# Designing a minibinder for an Acinetobacter DUF2004 domain-containing protein

This site on an Acinetobacter DUF2004 domain-containing protein mixes charged, polar and hydrophobic groups across helices, strands and loops. A binder must cover nonpolar surface while finding partners for the polar groups it takes away from water.

Target sequence, possibly one domain of the protein: MNNTEQMQRLEQKARAAILSAYQRSADENQVRLYAEHHLEELESDYWLKNLGTATPQPLQVLTVLELSPHLDWTLEQDKNYRIDFTLPEEVTQYVLCVELDRDESLVGISMES

Starting binder, 69 residues: RAPIRIRSTQRDRDRAVVRFDLPGLGPAEQRFEFRPDGRLRTRGRPPRVNGRPVFLTPEEHERLAAALR

All structures are computed, and each outcome reflects a prediction model's rating of the interface rather than a measurement. Each trial changes the reference, meaning the best binder so far, which is replaced only when a variant scores above it. Residues belong to the binder unless assigned to the target.

1. What happens with Q to P at position 30 and R to N at position 35, both in the third strand? Binder Q30 has no lasting target contact, while R35 forms a salt bridge with target E76. Result: computed binding goes down sharply, and no reliable pose emerges. Proline may disrupt the strand, or the lost charge may matter.

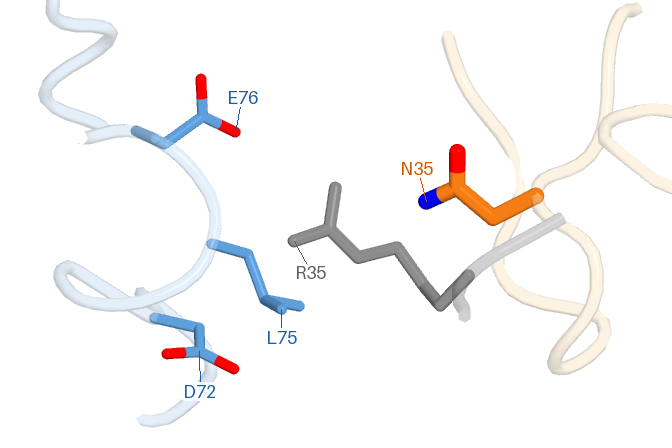
R to N at position 35, overlaid on the reference pose, with the old side chain gray, the new one orange and target D72, L75 and E76 blue. Here and below, any dashes link polar atoms that lie close in one sampled model; only those that persist from model to model count as bonds in the text.

2. What follows from R to I at position 35, R to A at position 45 and F to Y at position 55? R35 pairs with target E76. Among loop residues, R45 grazes target M111, and F55 rests against target L33, H37, Y94 and M111. Result: the variant scores far below the reference and cannot be placed confidently. No single change can be blamed.

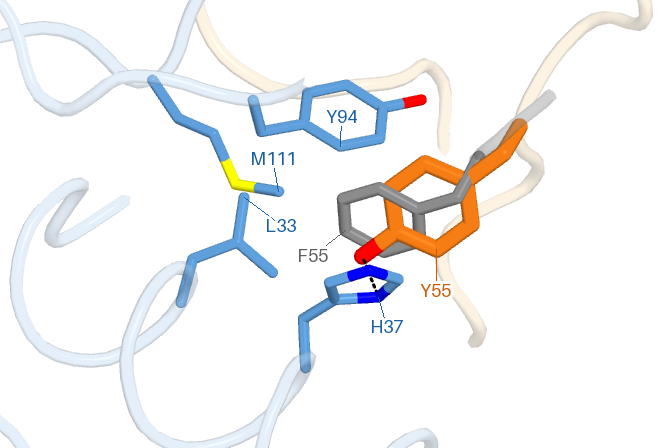
F to Y at position 55, with target L33, H37, Y94 and M111.

3. What does F to W at position 55 do alone? F55 meets target L33, H37, Y94 and M111. Result: computed binding goes down, leaving the pose uncertain. Tryptophan may be too bulky for this largely hydrophobic patch.

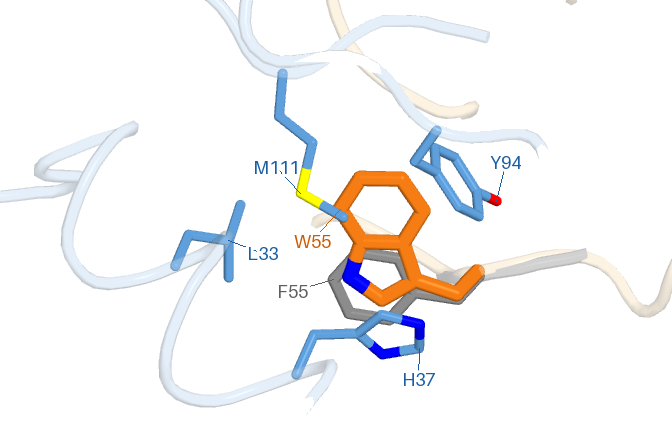
F to W at position 55, overlaid on the reference pose, with target L33, H37, Y94 and M111.

4. How does R to D at position 45 fare? The arginine only brushes target M111. Result: the variant scores above the reference and replaces it. D45 lies against target Q30 and hydrogen-bonds to it, which plausibly outweighs repulsion from nearby target E28.

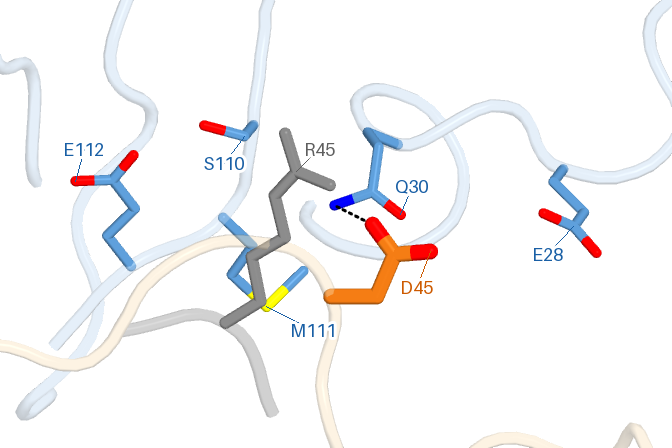
R to D at position 45, with target E28, Q30 and M111.

5. What comes of G to V at position 44, R to K at position 48 and H to A at position 61? Loop residues G44 and R48 skim the target, at S110 to E112 and at E28 and Q30 respectively. Helix residue H61 hydrogen-bonds to target Q93 and Y94. Result: computed binding goes down steeply, with no dependable pose. Losing glycine's flexibility or histidine's hydrogen bonds could contribute.

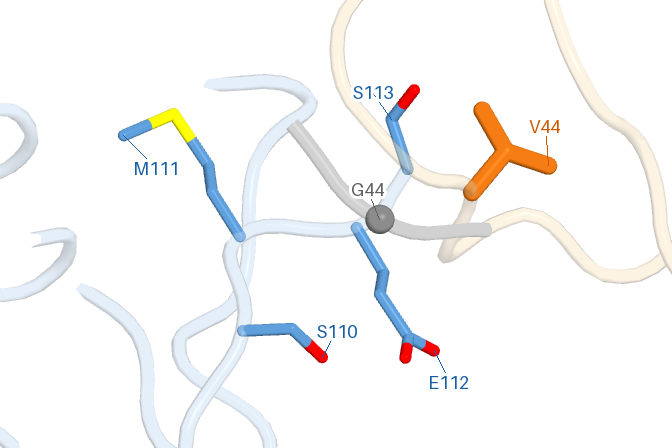
G to V at position 44, overlaid on the reference pose, with target S110 to S113.

6. What does L to F at position 56 do? This loop residue makes a backbone hydrogen bond to target Q93. Result: the variant scores far below the reference, and its placement is uncertain. The contacts do not explain why.

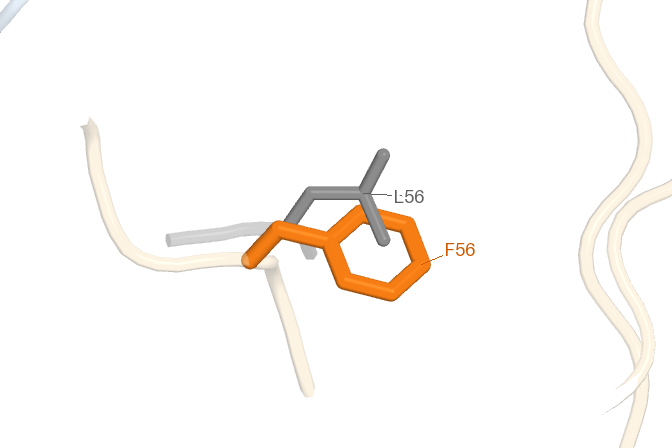
L to F at position 56.

7. What about R to E at position 35, T to L at position 42 and P to Q at position 58? R35 now sits near target R82, T42 in the fourth strand hydrogen-bonds to target S113, and helix residue P58 leans on target Q93. Result: computed binding goes down greatly, and no trustworthy pose remains. Losing threonine's hydroxyl is one of several possible causes.

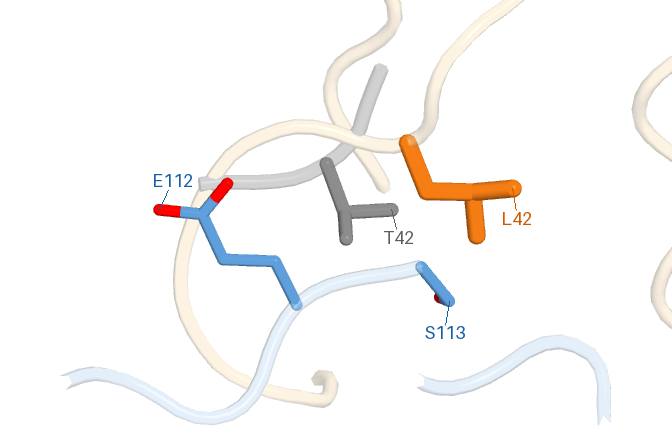
T to L at position 42, with target E112 and S113.

8. What if L to F at position 56 accompanies H to R at position 61? The L56 backbone bonds to target Q93, and H61 to target Q93 and Y94. Result: computed binding goes up sharply, and both changes carry forward. The F56 backbone bonds to target Q93 and Y94, while R61 contacts and hydrogen-bonds to target S113. T42 and D45 each lose a hydrogen bond. Arginine's reach and charge may suit this end of the target chain.

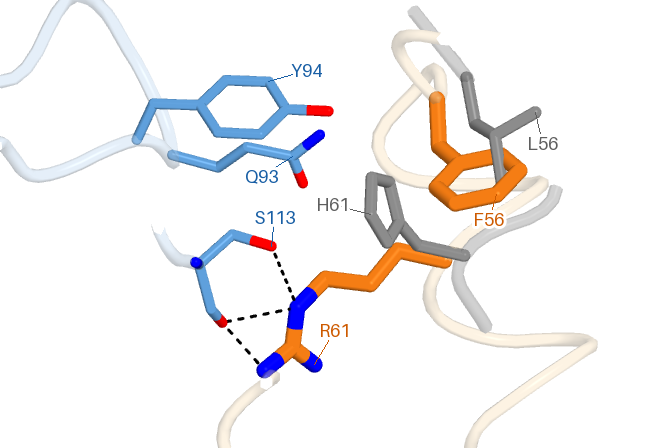
H to R at position 61 and L to F at position 56, with target Q93, Y94 and S113.

9. How does R to E at position 41 fare? In the fourth strand, R41 forms salt bridges with target D84 and E112, close to target R82. Result: the variant scores far below the reference, without a reliable pose. Glutamate probably turns attraction to both acids into repulsion.

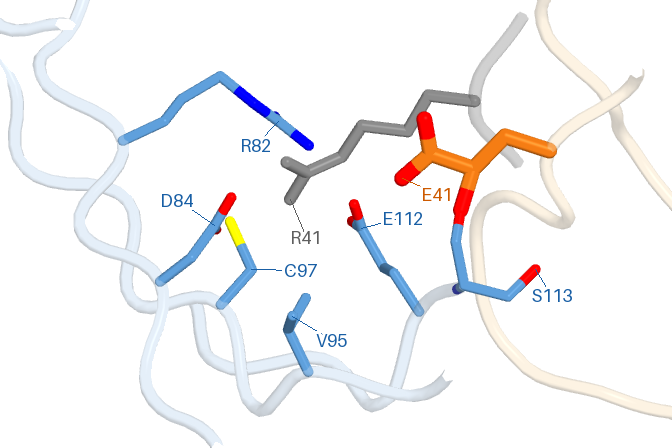
R to E at position 41, with target R82, D84 and E112.

10. What does P to V at position 46 do? This loop proline rests on target L33 and M111. Result: computed binding is about unchanged, so the reference stays. V46 keeps both contacts and adds a backbone hydrogen bond to target Q30. Lost packing by T42 and R61 against target S113 may offset that addition.

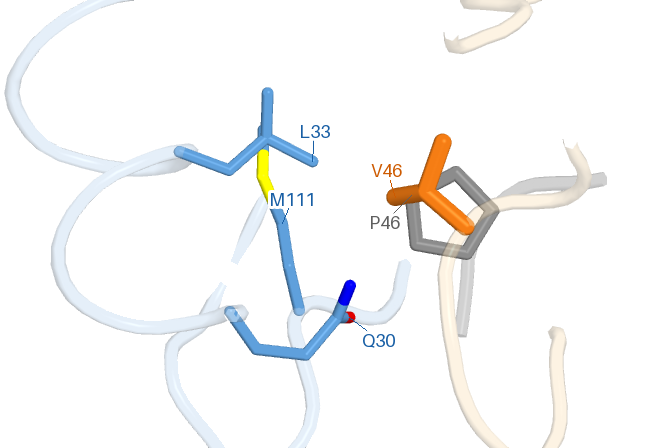
P to V at position 46, with target Q30, L33 and M111.

11. What happens with F to L at position 56? The F56 backbone bonds to target Q93 and Y94. Result: the variant scores about level with the reference, and F56 stays. Leucine makes the same backbone bonds. This points to R61 as the source of the gain in trial 8, and suggests that phenylalanine's cost in trial 6 depends on its surroundings.

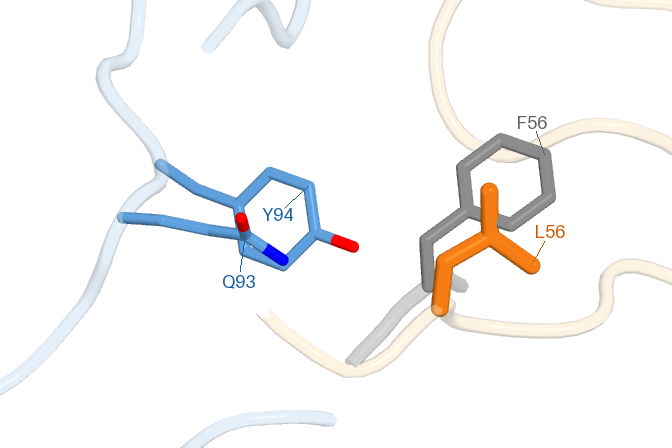
F to L at position 56, with target Q93 and Y94.

12. What follows from D to R at position 45, N to D at position 50 and F to A at position 55? D45 touches target Q30, loop residue N50 has no stable partner, and F55 covers the hydrophobic patch. Result: computed binding goes down heavily. R45 gains a salt bridge with target E28, but A55 merely grazes target Q93 and Y94. Losing the ring is a likely cause, though it is not isolated.

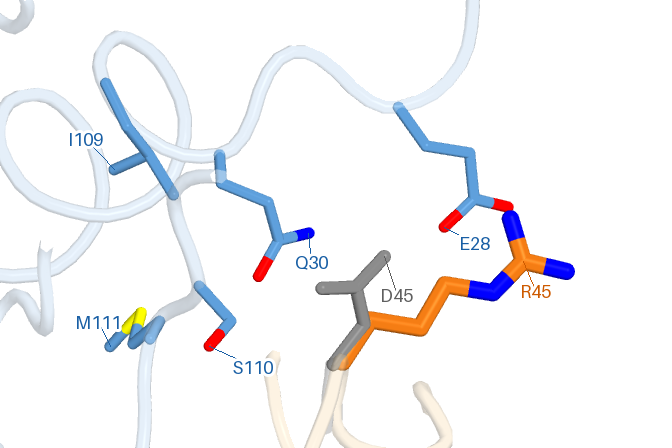
D to R at position 45, with target E28, Q30 and M111.

13. What about T to H at position 42, F to V at position 55 and T to L at position 57? T42 bonds to target S113, F55 covers the patch, and loop residue T57 brushes target Q93. Result: the variant scores far below the reference. It adopts a different pose, with H42 rather than V55 against target L33. The changes together may disturb the original fit.

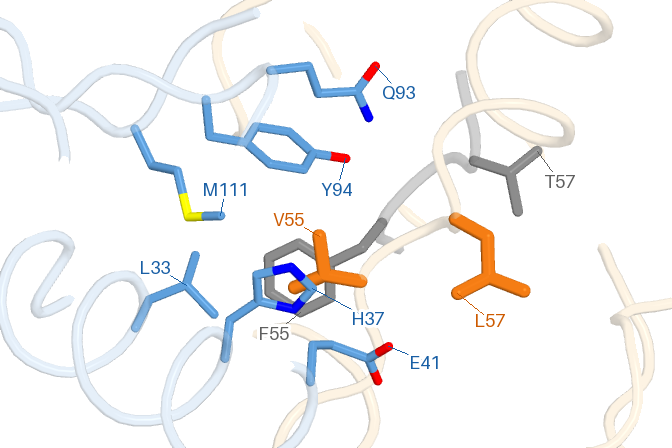
F to V at position 55 and T to L at position 57, with target L33, H37, E41, Q93, Y94 and M111.

14. What if R to A at position 13 joins P to V at position 46? Loop residue R13 has no lasting target contact, while P46 meets target L33 and M111. Result: computed binding goes down sharply. V46 retains only target L33. Since valine alone is neutral, the change at 13 or the combination seems responsible, for reasons the contacts leave unclear.

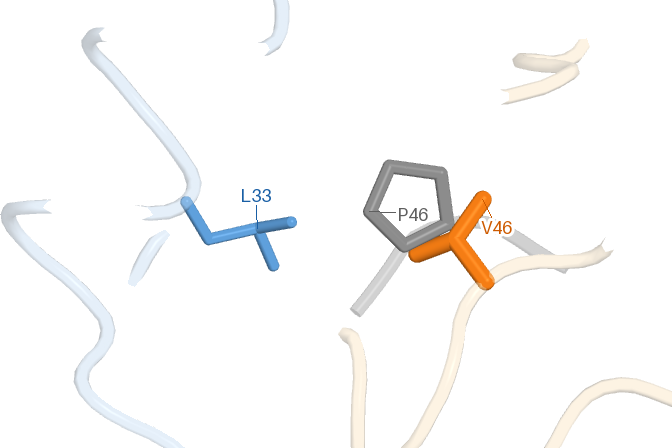
P to V at position 46, with target L33 and the old binder overlaid on the new pose.

15. What comes of D to W at position 14, R to N at position 35 and R to Y at position 43? Loop residues D14 and R43 skim target K79 and E112 respectively, and R35 pairs with target E76. Result: the variant scores far below the reference. The pose shifts, neither new ring finds a steady partner, and the salt bridges to target E76 and E28 disappear. Poorer charge matching may be responsible.

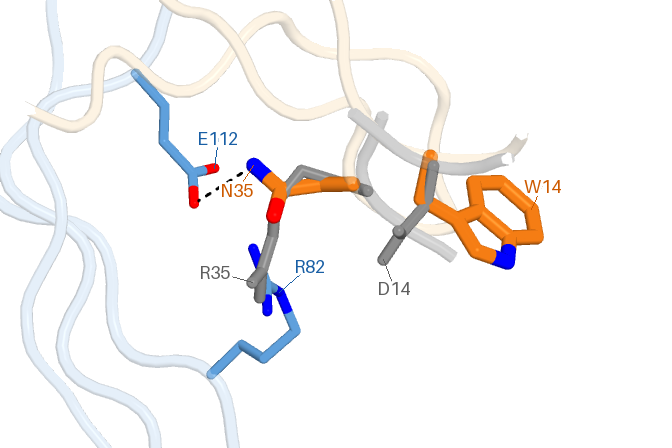
R to N at position 35 and D to W at position 14, with target R82 and E112 and the old binder overlaid on the new pose.

16. What follows from R to A at position 19, L to I at position 40 and P to V at position 46? In the strands, R19 has no steady target contact and L40 grazes target S113. P46 meets target L33 and M111. Result: computed binding goes up, and all three changes carry forward. V46 touches target M111 and makes a backbone hydrogen bond to target Q30. Valine alone is neutral and neither A19 nor I40 adds contacts, so the benefit may be indirect.

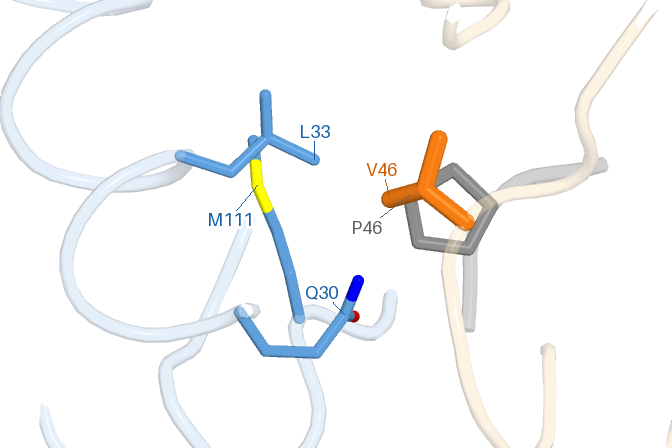
P to V at position 46, with target Q30, L33 and M111.

17. What about R to Y at position 41, F to Y at position 55 and F to Q at position 56? R41 pairs with target D84 and E112, F55 covers the patch, and the F56 backbone bonds to target Q93 and Y94. Result: computed binding goes down steeply. In a shifted pose, Y41 hydrogen-bonds to target D84, Y55 moves to target E28 and N29, and Q56 lacks the backbone bonds. Several anchors probably fail together.

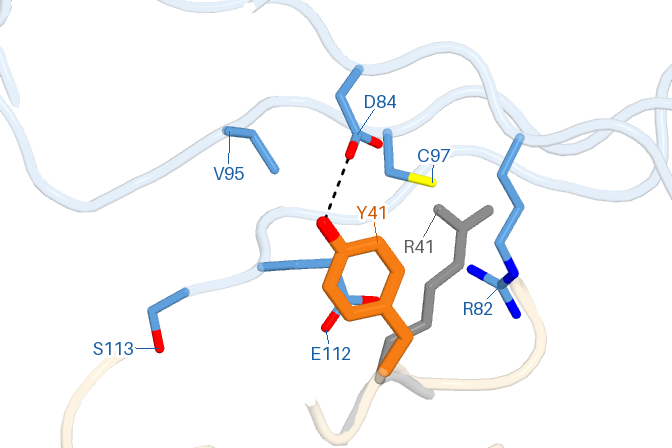
R to Y at position 41, with target R82, D84, C97 and E112 and the old binder overlaid on the new pose.

18. What does T to G at position 42 do? T42 hydrogen-bonds to the backbone of target S113. Result: the variant scores below the reference. G42 only brushes target E112 and S113, and V46 loses its bond to target Q30. Removing the hydroxyl, and perhaps loosening the strand, likely explains the drop.

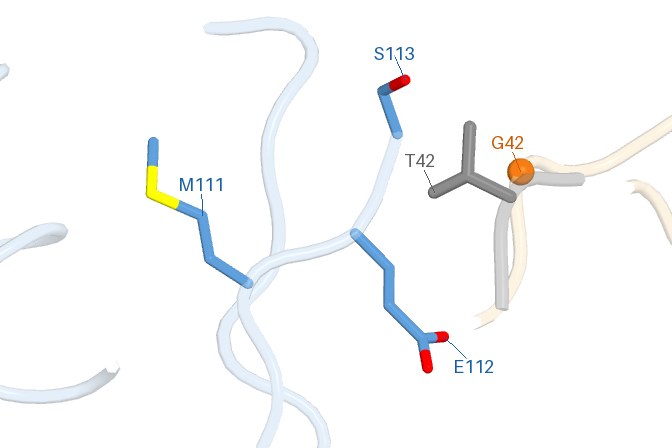
T to G at position 42, with target M111, E112 and S113.

The best design overall comes from trial 16. It carries A19, I40, D45, V46, F56 and R61, scores far above the starting binder and has a confidently predicted interface.

Final sequence: RAPIRIRSTQRDRDRAVVAFDLPGLGPAEQRFEFRPDGRIRTRGDVPRVNGRPVFFTPEERERLAAALR

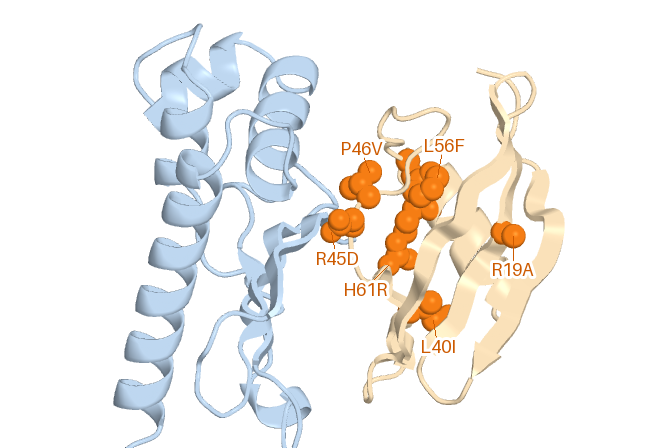
The final complex, with the target pale blue, the binder pale orange and side chains that differ from the start as orange spheres.

The predictions favor a hydrophobic anchor supported by polar contacts. Phenylalanine at position 55 covers target L33, H37, Y94 and M111, while valine or proline at 46 adds nonpolar contact nearby. Arginine at 41 pairs with target D84 and E112. Threonine at 42 and arginine at 61 hydrogen-bond to target S113, and aspartate at 45 lies against target Q30. Position 56 binds through its backbone and accepts leucine or phenylalanine when R61 is present. Further modelled salt bridges, not tested individually, include R35 with target E76, R48 with target E28 and E33 with target R82.

The predictions argue most directly against glutamate at 41, glycine at 42, tryptophan at 55, and phenylalanine at 56 alongside H61. Other replacements of F55, and those of R35, also accompany large drops in computed binding, but only in combinations, so their individual costs remain uncertain.